The target was a bacterial toxin of the BrnT family, possibly a single domain of it. Its site combined the N-terminal segment, nearby loops and the exposed face of several strands, offering aromatic and aliphatic side chains bordered by acidic ones.

Target sequence: MFYEWDDSKAQVNAIKHGVEFKKIGQFDWDTAVVDLDHRKDFVESRYIAAGYIKDRLHIAVFTIRDENVSLIGLLKANSREIKRYEKKT

Starting nanobody: QVQLVESGGGLVQAGGTLKLSCAASGSISNVLTEAWYRQAPGKQRELVASIIPGRIIEYADSVKGRFTISKDNAENTLYLRMNSLKPEDTAVYYCKAIATRGDDRYIYWGQGTQVTVSS

Here is the predicted structure of the unmutated complex.
């Protein structure tokens, strides 16, 4: 299994953002834009990816552990994030 | 099956430069990570440099400032430019790609190219 997550975090994310973590399996990495999450105090590097699930741009927050994606957050991109993505692509 | 093929290795004197190339025999979709690894005789294979989508680049401490990883998307070729080579860089160099399809991970390795740095 390539994707992993904490079930309690997945539950919180679904309530807060209306997106189930299992949708990450449909994330298009070929056209994704990935940046480092520069927020302070992370023991390990966190990444923020903008990428499509079907026809809708999403934001995934994750770490990489043992070559697996450890998902922390998944939400639909807002208009500002969409504009930022379009400038980079 | 798609295969990764490395080229550009060889014998070089210390202080020299080499540029390694890695080409895929076909297209690989949904690639998350592309990387160079190396394995010296009697040692474990170790990460040298990696690229994550969005051009996030990581280097092993031992090669920072000397090696540069890059990707030519038009030629679908991964590069490793190695400057200021040292005898300690002597190893077989491998390229690696990690792709995903659904929840499944697909790992592609090249066969390796020998780099020998003489003192």
């Amino acid at each position: 299994m390539f994707y992993e997550w904490d079930d309690s975090k997945a539950q919180v994310n679904a309530i807060k953002h209306g997106v189930e973590f299992k949708k990450i399996g449909q994330f298009d990495w070929d056209t994704a834009v990935v940046d480092l999450d520069h927020r302070k105090d992370f023991v390990e590097s966190r990444y923020i990816a903008a990428g499509y699930i079907k026809d809708r741009l999403h934001i995934a927050v994750f770490t990489i552990r043992d070559e697996n994606v450890s998902l922390i957050g998944l939400l639909k991109a807002n208009s500002r994030e969409i504009k930022r993505y379009e400038k980079k692509t | 099956q798609v295969q990764l093929v490395e080229s550009g290795g060889g014998l070089v004197q210390a202080g020299g430069t080499l540029k390694l190339s890695c080409a895929a025999s076909g297209s690989i979709s949904n690639v998350l990570t592309e990387a160079w690894y190396r394995q010296a005789p009697g040692k474990q294979r170790e990460l040298v440099a990696s690229i994550i989508p969005g051009r996030i680049i990581e280097y092993a401490d031992s090669v920072k400032g000397r090696f540069t990883i890059s990707k030519d998307n038009a030629e679908n070729t991964l590069y490793l430019r190695m400057n200021s080579l040292k005898p300690e860089d002597t190893a077989v160099y491998y390229c690696k790609a990690i792709a995903t399809r659904g929840d499944d991970r697909y790992i592609y390795w090249g066969q390796g190219t020998q780099v020998t740095v003489s003192s």

Numbering is sequential along each chain rather than by an antibody scheme. No binder was made or tested; all structures and binding effects are predictions.

At the start, the binder's CDR1 lay against target Phe2, Trp29 and Asp30, and its CDR2 against target Val34 through Leu36 and Tyr47. CDR3 met target Phe2 and the loop around Glu67. This design served as the current lead until a candidate displaced it.

The first candidate carried L32I and P53R, and its modelled interface was plausibly far less stable. Binder Leu32 had rested on target Phe2 and Trp29, while binder Pro53 had grazed target Trp29, Ala32 and Val34. The variant could not be placed reliably. A long, charged arginine may have suited that greasy patch poorly, but neither edit was tested alone.

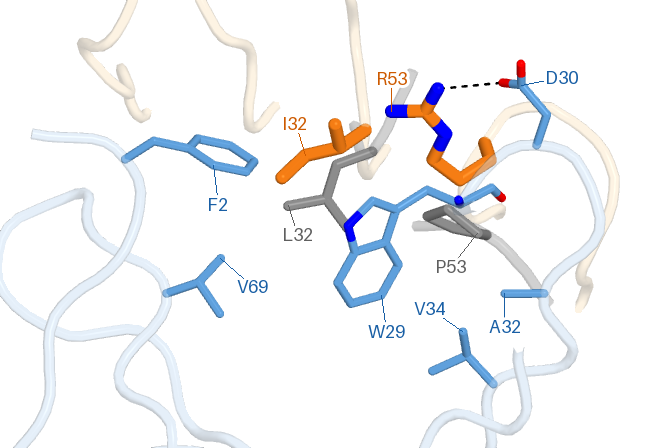
P53R and L32I near target Phe2, Trp29 and Val34, with old side chains gray, new ones orange and target residues blue. In every panel, a dashed line is a polar contact in that particular model; the discussion ignores those that don't recur across predictions.

The L32S and T100Q candidate was predicted to bind far less avidly than the current lead. No dependable pose emerged. Both binder positions had contacted target Phe2, and a small hydroxyl and a long amide may have covered its ring poorly.

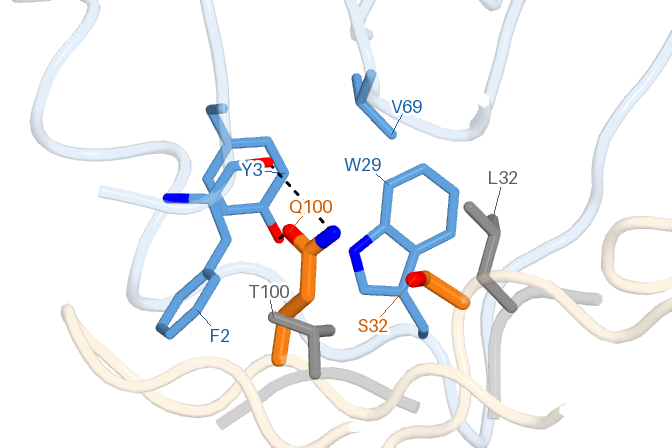
T100Q and L32S near target Phe2 and Trp29.

With P53V and R105K, we expected much stronger binding. Binder Val53 settled against target Trp29, Val34 and Phe62, filling a hydrophobic patch that proline had hardly reached. Binder Lys105 kept the contact with target Phe2 and the hydrogen bond to Asn68, but lost arginine's bonds to the Asp66 and Glu67 backbone. Binder Ile52 and Ile56 also gave up some packing. The valine offered the more obvious explanation, though its effect was not isolated. Both edits entered the current lead.

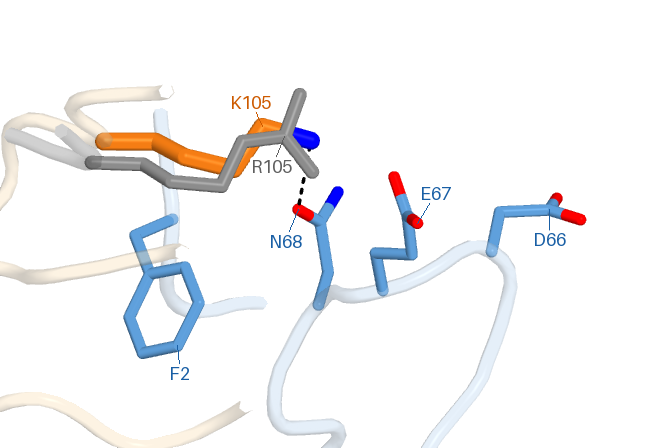
R105K beside target Phe2, Asp66, Glu67 and Asn68.

After L32T and I56L, the modelled interface was plausibly less stable. Binder Thr32 still met target Phe2 and Trp29, and binder Leu56 still met target Tyr47. The contacts did not explain the decline, although a hydroxyl between aromatic rings could have been costly to bury.

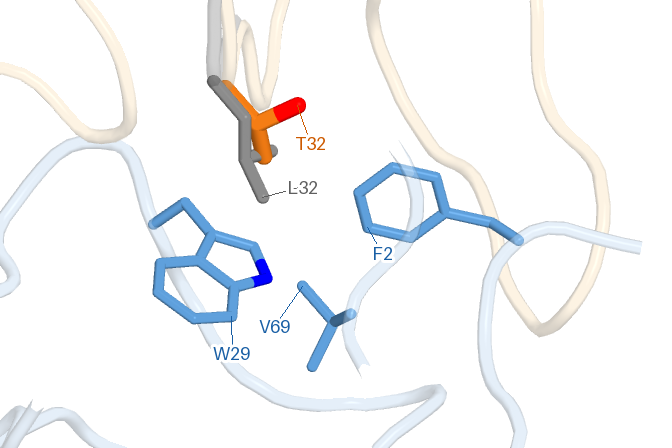
L32T beside target Phe2 and Trp29.

The L32I and T100I candidate was predicted to bind much less avidly. Binder Ile32 kept leucine's partners, and binder Ile100 reached beyond target Phe2 to Tyr3 and Trp29. The extra hydrophobic contact brought no predicted net benefit, perhaps because it crowded the rings.

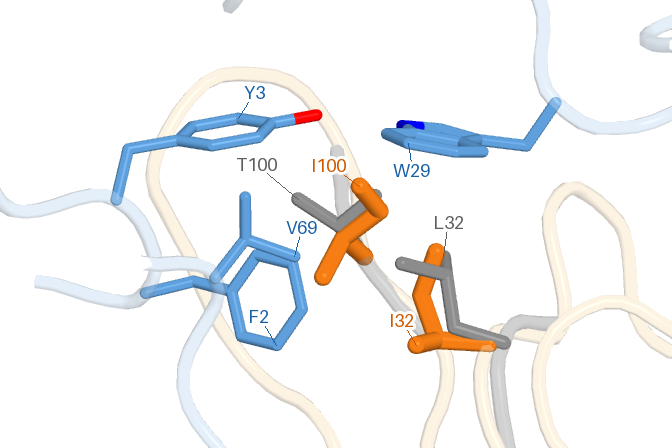
L32I and T100I among target Phe2, Tyr3 and Trp29.

For I52Y with V53L, we expected far weaker binding. Binder Tyr52 kept the contact with target Ile64 and added Glu67, while binder Leu53 touched the same residues as valine. Elsewhere, binder Asp103 lost its backbone hydrogen bond with target Phe2. Enlarging two neighbors together may have disturbed how the binder sat.

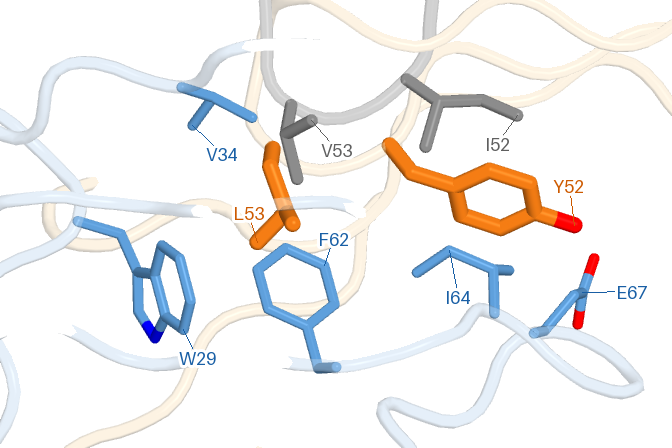
V53L and I52Y near target Trp29, Val34, Phe62, Ile64 and Glu67.

G102Y with D103G left the modelled interface plausibly as stable as before. Binder Tyr102 only brushed target Gly25, much as glycine had. Binder Gly103 lost aspartate's contact with target Met1 but kept the main-chain bond with Phe2, which needs no side chain. This part of CDR3 seemed tolerant, but the current lead stayed unchanged.

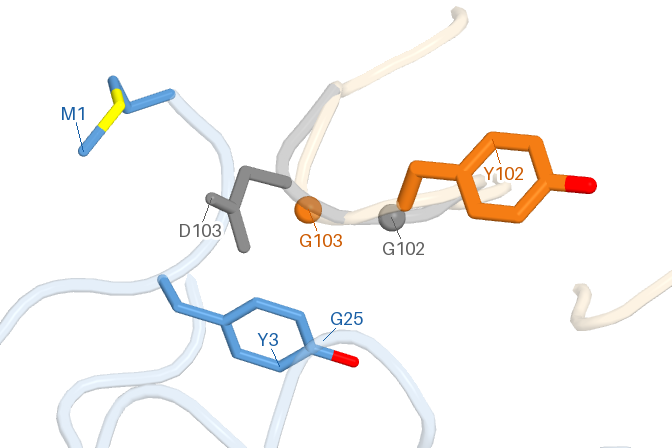
D103G and G102Y near target Met1, Tyr3 and Gly25.

The S29A and I98A candidate was predicted to bind less avidly. Binder position 29 remained at the fringe of target Asp30. Binder Ile98 had leaned on target Glu67, whereas Ala98 met Phe2 in a shifted pose. Despite some new contacts, binder Val53 left target Val34 and binder Arg55 lost a salt bridge to target Asp35. The larger isoleucine may have helped hold the orientation.

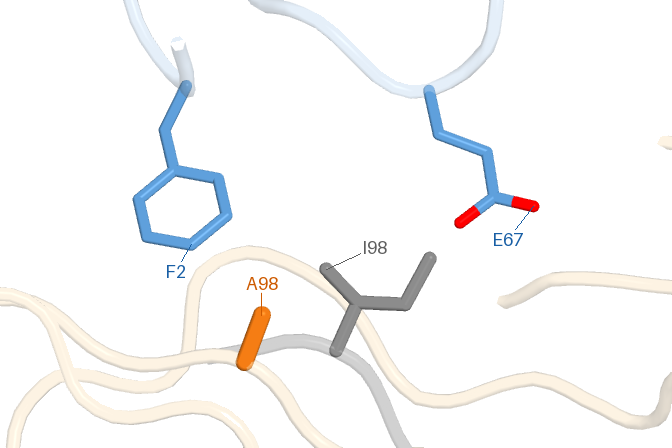
I98A near target Phe2 and Glu67.

With K96R and G102I, we expected much weaker binding. Binder Arg96 preserved the salt bridge to target Glu67, and binder Ile102 found no steady partner. The pose moved, separating binder Val53, Ile98 and Thr100 from target Val34, Glu67 and Phe2, respectively. Keeping the charge pair was apparently not enough to keep the surrounding fit.

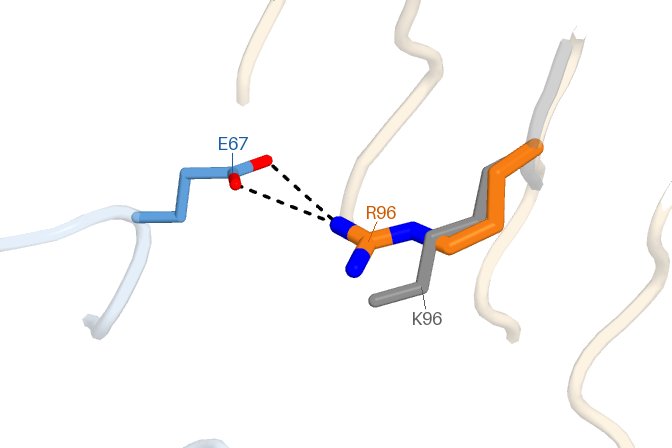
K96R beside target Glu67, with the old binder laid onto the new pose.

After L32V and I52K, the modelled interface was plausibly more stable. Binder Val32 maintained the packing on target Phe2 and Trp29 with a smaller, still nonpolar side chain. Binder Lys52 traded contact with target Ile64 for a hydrogen bond to the Asp66 backbone, bringing a positive charge to an acidic loop. Binder Asn30 and Gly102 also gained bonds to the backbone of target Phe27 and Gly25, respectively. The credit could not be divided, and both edits joined the current lead.

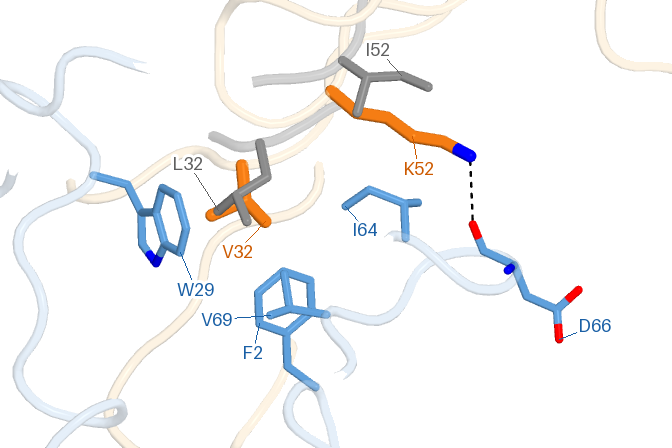
L32V and I52K near target Phe2, Trp29, Ile64 and Asp66.

The K52V and V53Y candidate was predicted to bind far less avidly. Binder Val52 exchanged the bond to target Asp66 for contact with Ile64. Binder Tyr53 left target Val34 and Phe62 and lay against Tyr3, Trp29 and Val69. In the altered pose, binder Tyr37 bonded to target Glu67, but binder Asn30 lost its hold on target Phe27 and Trp29. The new ring was probably too large for valine's place.

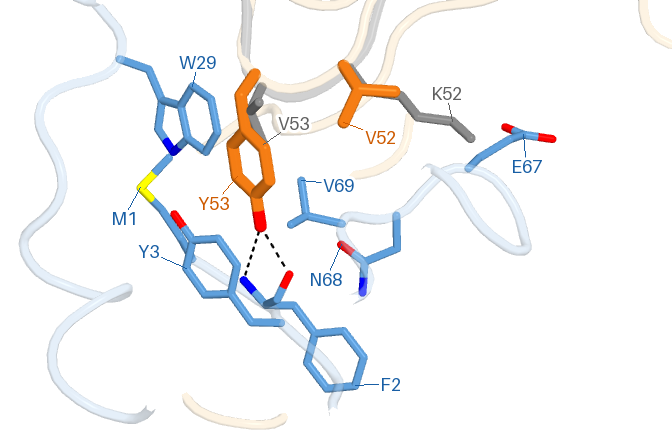
V53Y and K52V near target Tyr3, Trp29 and Val69, with the old binder laid onto the new pose.

For V53P with I98A, we expected far weaker binding. The complex had no trustworthy pose. The edits removed the binder valine from the patch at target Trp29, Val34 and Phe62 and shortened the side chain facing target Glu67. Proline had been compatible with the starting pose, so the combination may have mattered.

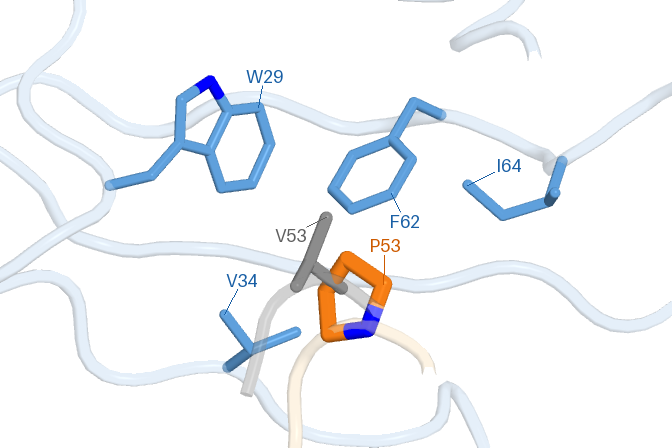
V53P near target Trp29, Val34 and Phe62.

After I56Y and K96R, the modelled interface was plausibly much less stable. Again, no reliable placement was found. Binder Ile56 had rested on target Tyr47, and binder Lys96 had paired with target Glu67. Either bulkier replacement might have fitted badly, and arginine at 96 had now accompanied two steep predicted declines.

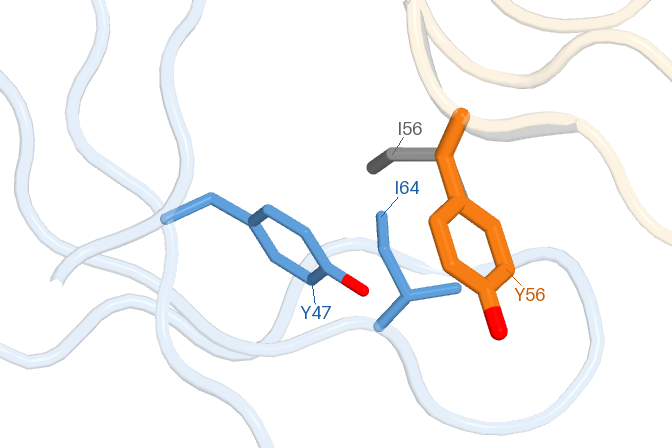
I56Y near target Tyr47 and Ile64, with the variant laid onto the earlier design's pose.

The K52I and V53G candidate was predicted to bind more avidly. The restored binder Ile52 packed against target Tyr47 instead of bonding to Asp66, and binder Gly53 only skimmed target Val34. Binder Ile56 regained target Val34, while binder Arg55 reached target Val33, though it also approached the like-charged Lys88. The bonds to target Phe27 and Gly25 disappeared. Glycine may have let CDR2 settle along the strands, making up for valine's lost packing. This candidate became the current lead.

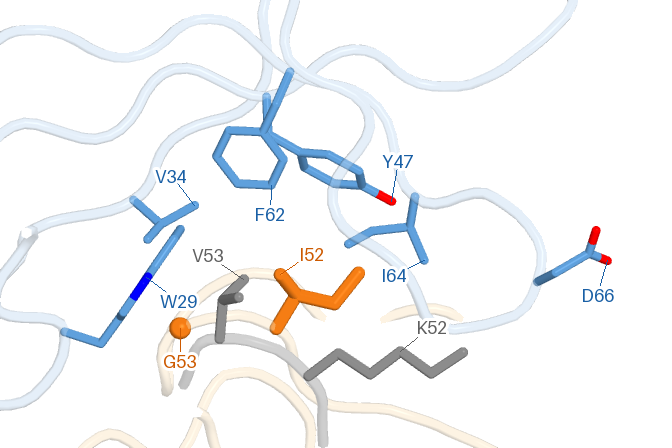
V53G and K52I near target Trp29, Val34, Tyr47 and Asp66.

With I52F and I56M, we expected weaker binding. Binder Phe52 left target Tyr47 for the patch of Trp29, Val34, Phe62, Ile64 and Val69, while binder Met56 kept isoleucine's partners. Binder Asn30 regained its bond to target Phe27, but binder Arg55 lost packing on target Val34, and binder Glu58 lost a hydrogen bond to target Tyr47. Filling the patch may have come at the expense of the strand contacts.

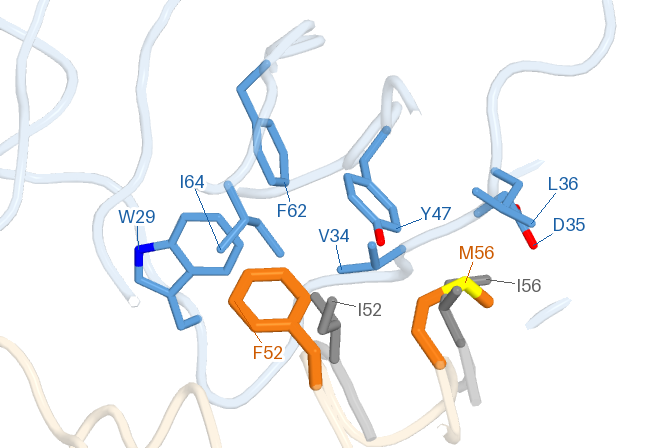
I56M and I52F near target Trp29, Val34, Tyr47 and Phe62.

After S29N and E58V, the modelled interface was plausibly far less stable. The variant had no convincing pose. Binder Ser29 had been marginal to target Asp30, whereas binder Glu58 had made a hydrogen bond to target Tyr47 that valine cannot form. That loss was the likelier cause, though it was not tested separately.

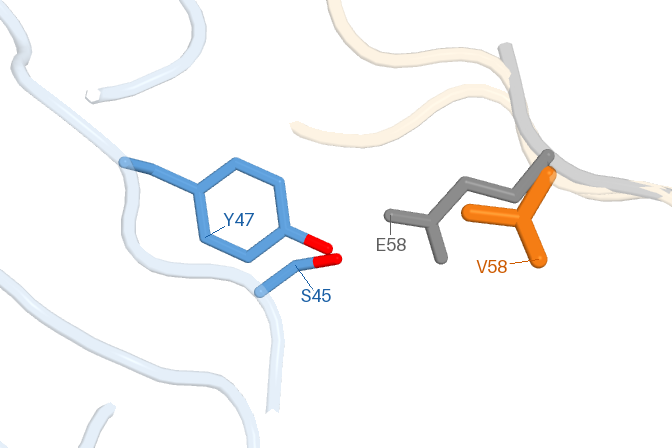
E58V near target Ser45 and Tyr47, with the variant laid onto the earlier design's pose.

The best design overall came from the K52I and V53G candidate and differed from the start by L32V, P53G and R105K. Its interface was modelled with confidence, and it was predicted to bind far more strongly than the starting nanobody.

Final nanobody: QVQLVESGGGLVQAGGTLKLSCAASGSISNVVTEAWYRQAPGKQRELVASIIGGRIIEYADSVKGRFTISKDNAENTLYLRMNSLKPEDTAVYYCKAIATRGDDKYIYWGQGTQVTVSS

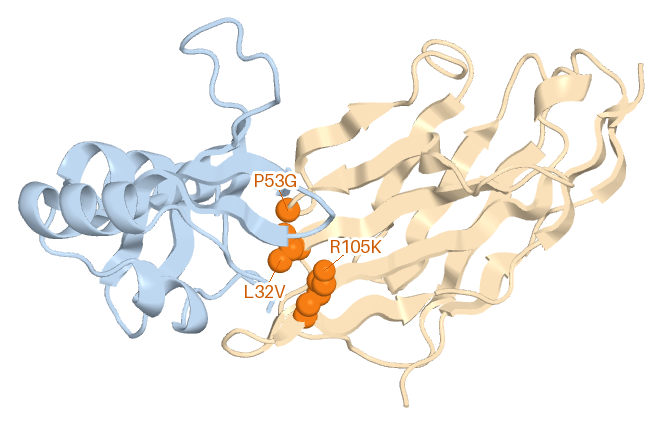
The whole final complex, with the target pale blue, the binder pale orange and side chains that differ from the start as orange spheres.

For this target, the predictions favored compact packing framed by polar contacts. Target Phe2 and Trp29 were best met by a small nonpolar valine at binder position 32, with binder Ile98, Thr100 and Lys105 also covering Phe2. Binder Asn30 bonded to the backbone of target Trp29 and Asp30, and the binder backbone at 103 paired with target Phe2. Along the strands, the favored binder had isoleucines at 52 and 56 against target Tyr47, a small residue at 53, Arg55 paired with target Asp35, and Glu58 bonded to target Tyr47. At the acidic loop, it used Lys96 for target Glu67 and Lys105 for target Asn68.

The predictions argued against aromatic residues at binder position 52, anything larger than valine at 53, hydroxyls at 32, arginine at 96, alanine at 98, and the replacements tried at 56, 58 and 100. Because every candidate carried two edits, these preferences remained inferences. Added hydrophobic contact repeatedly failed to improve predicted binding, and the favored designs were those whose side chains appeared to fit without crowding.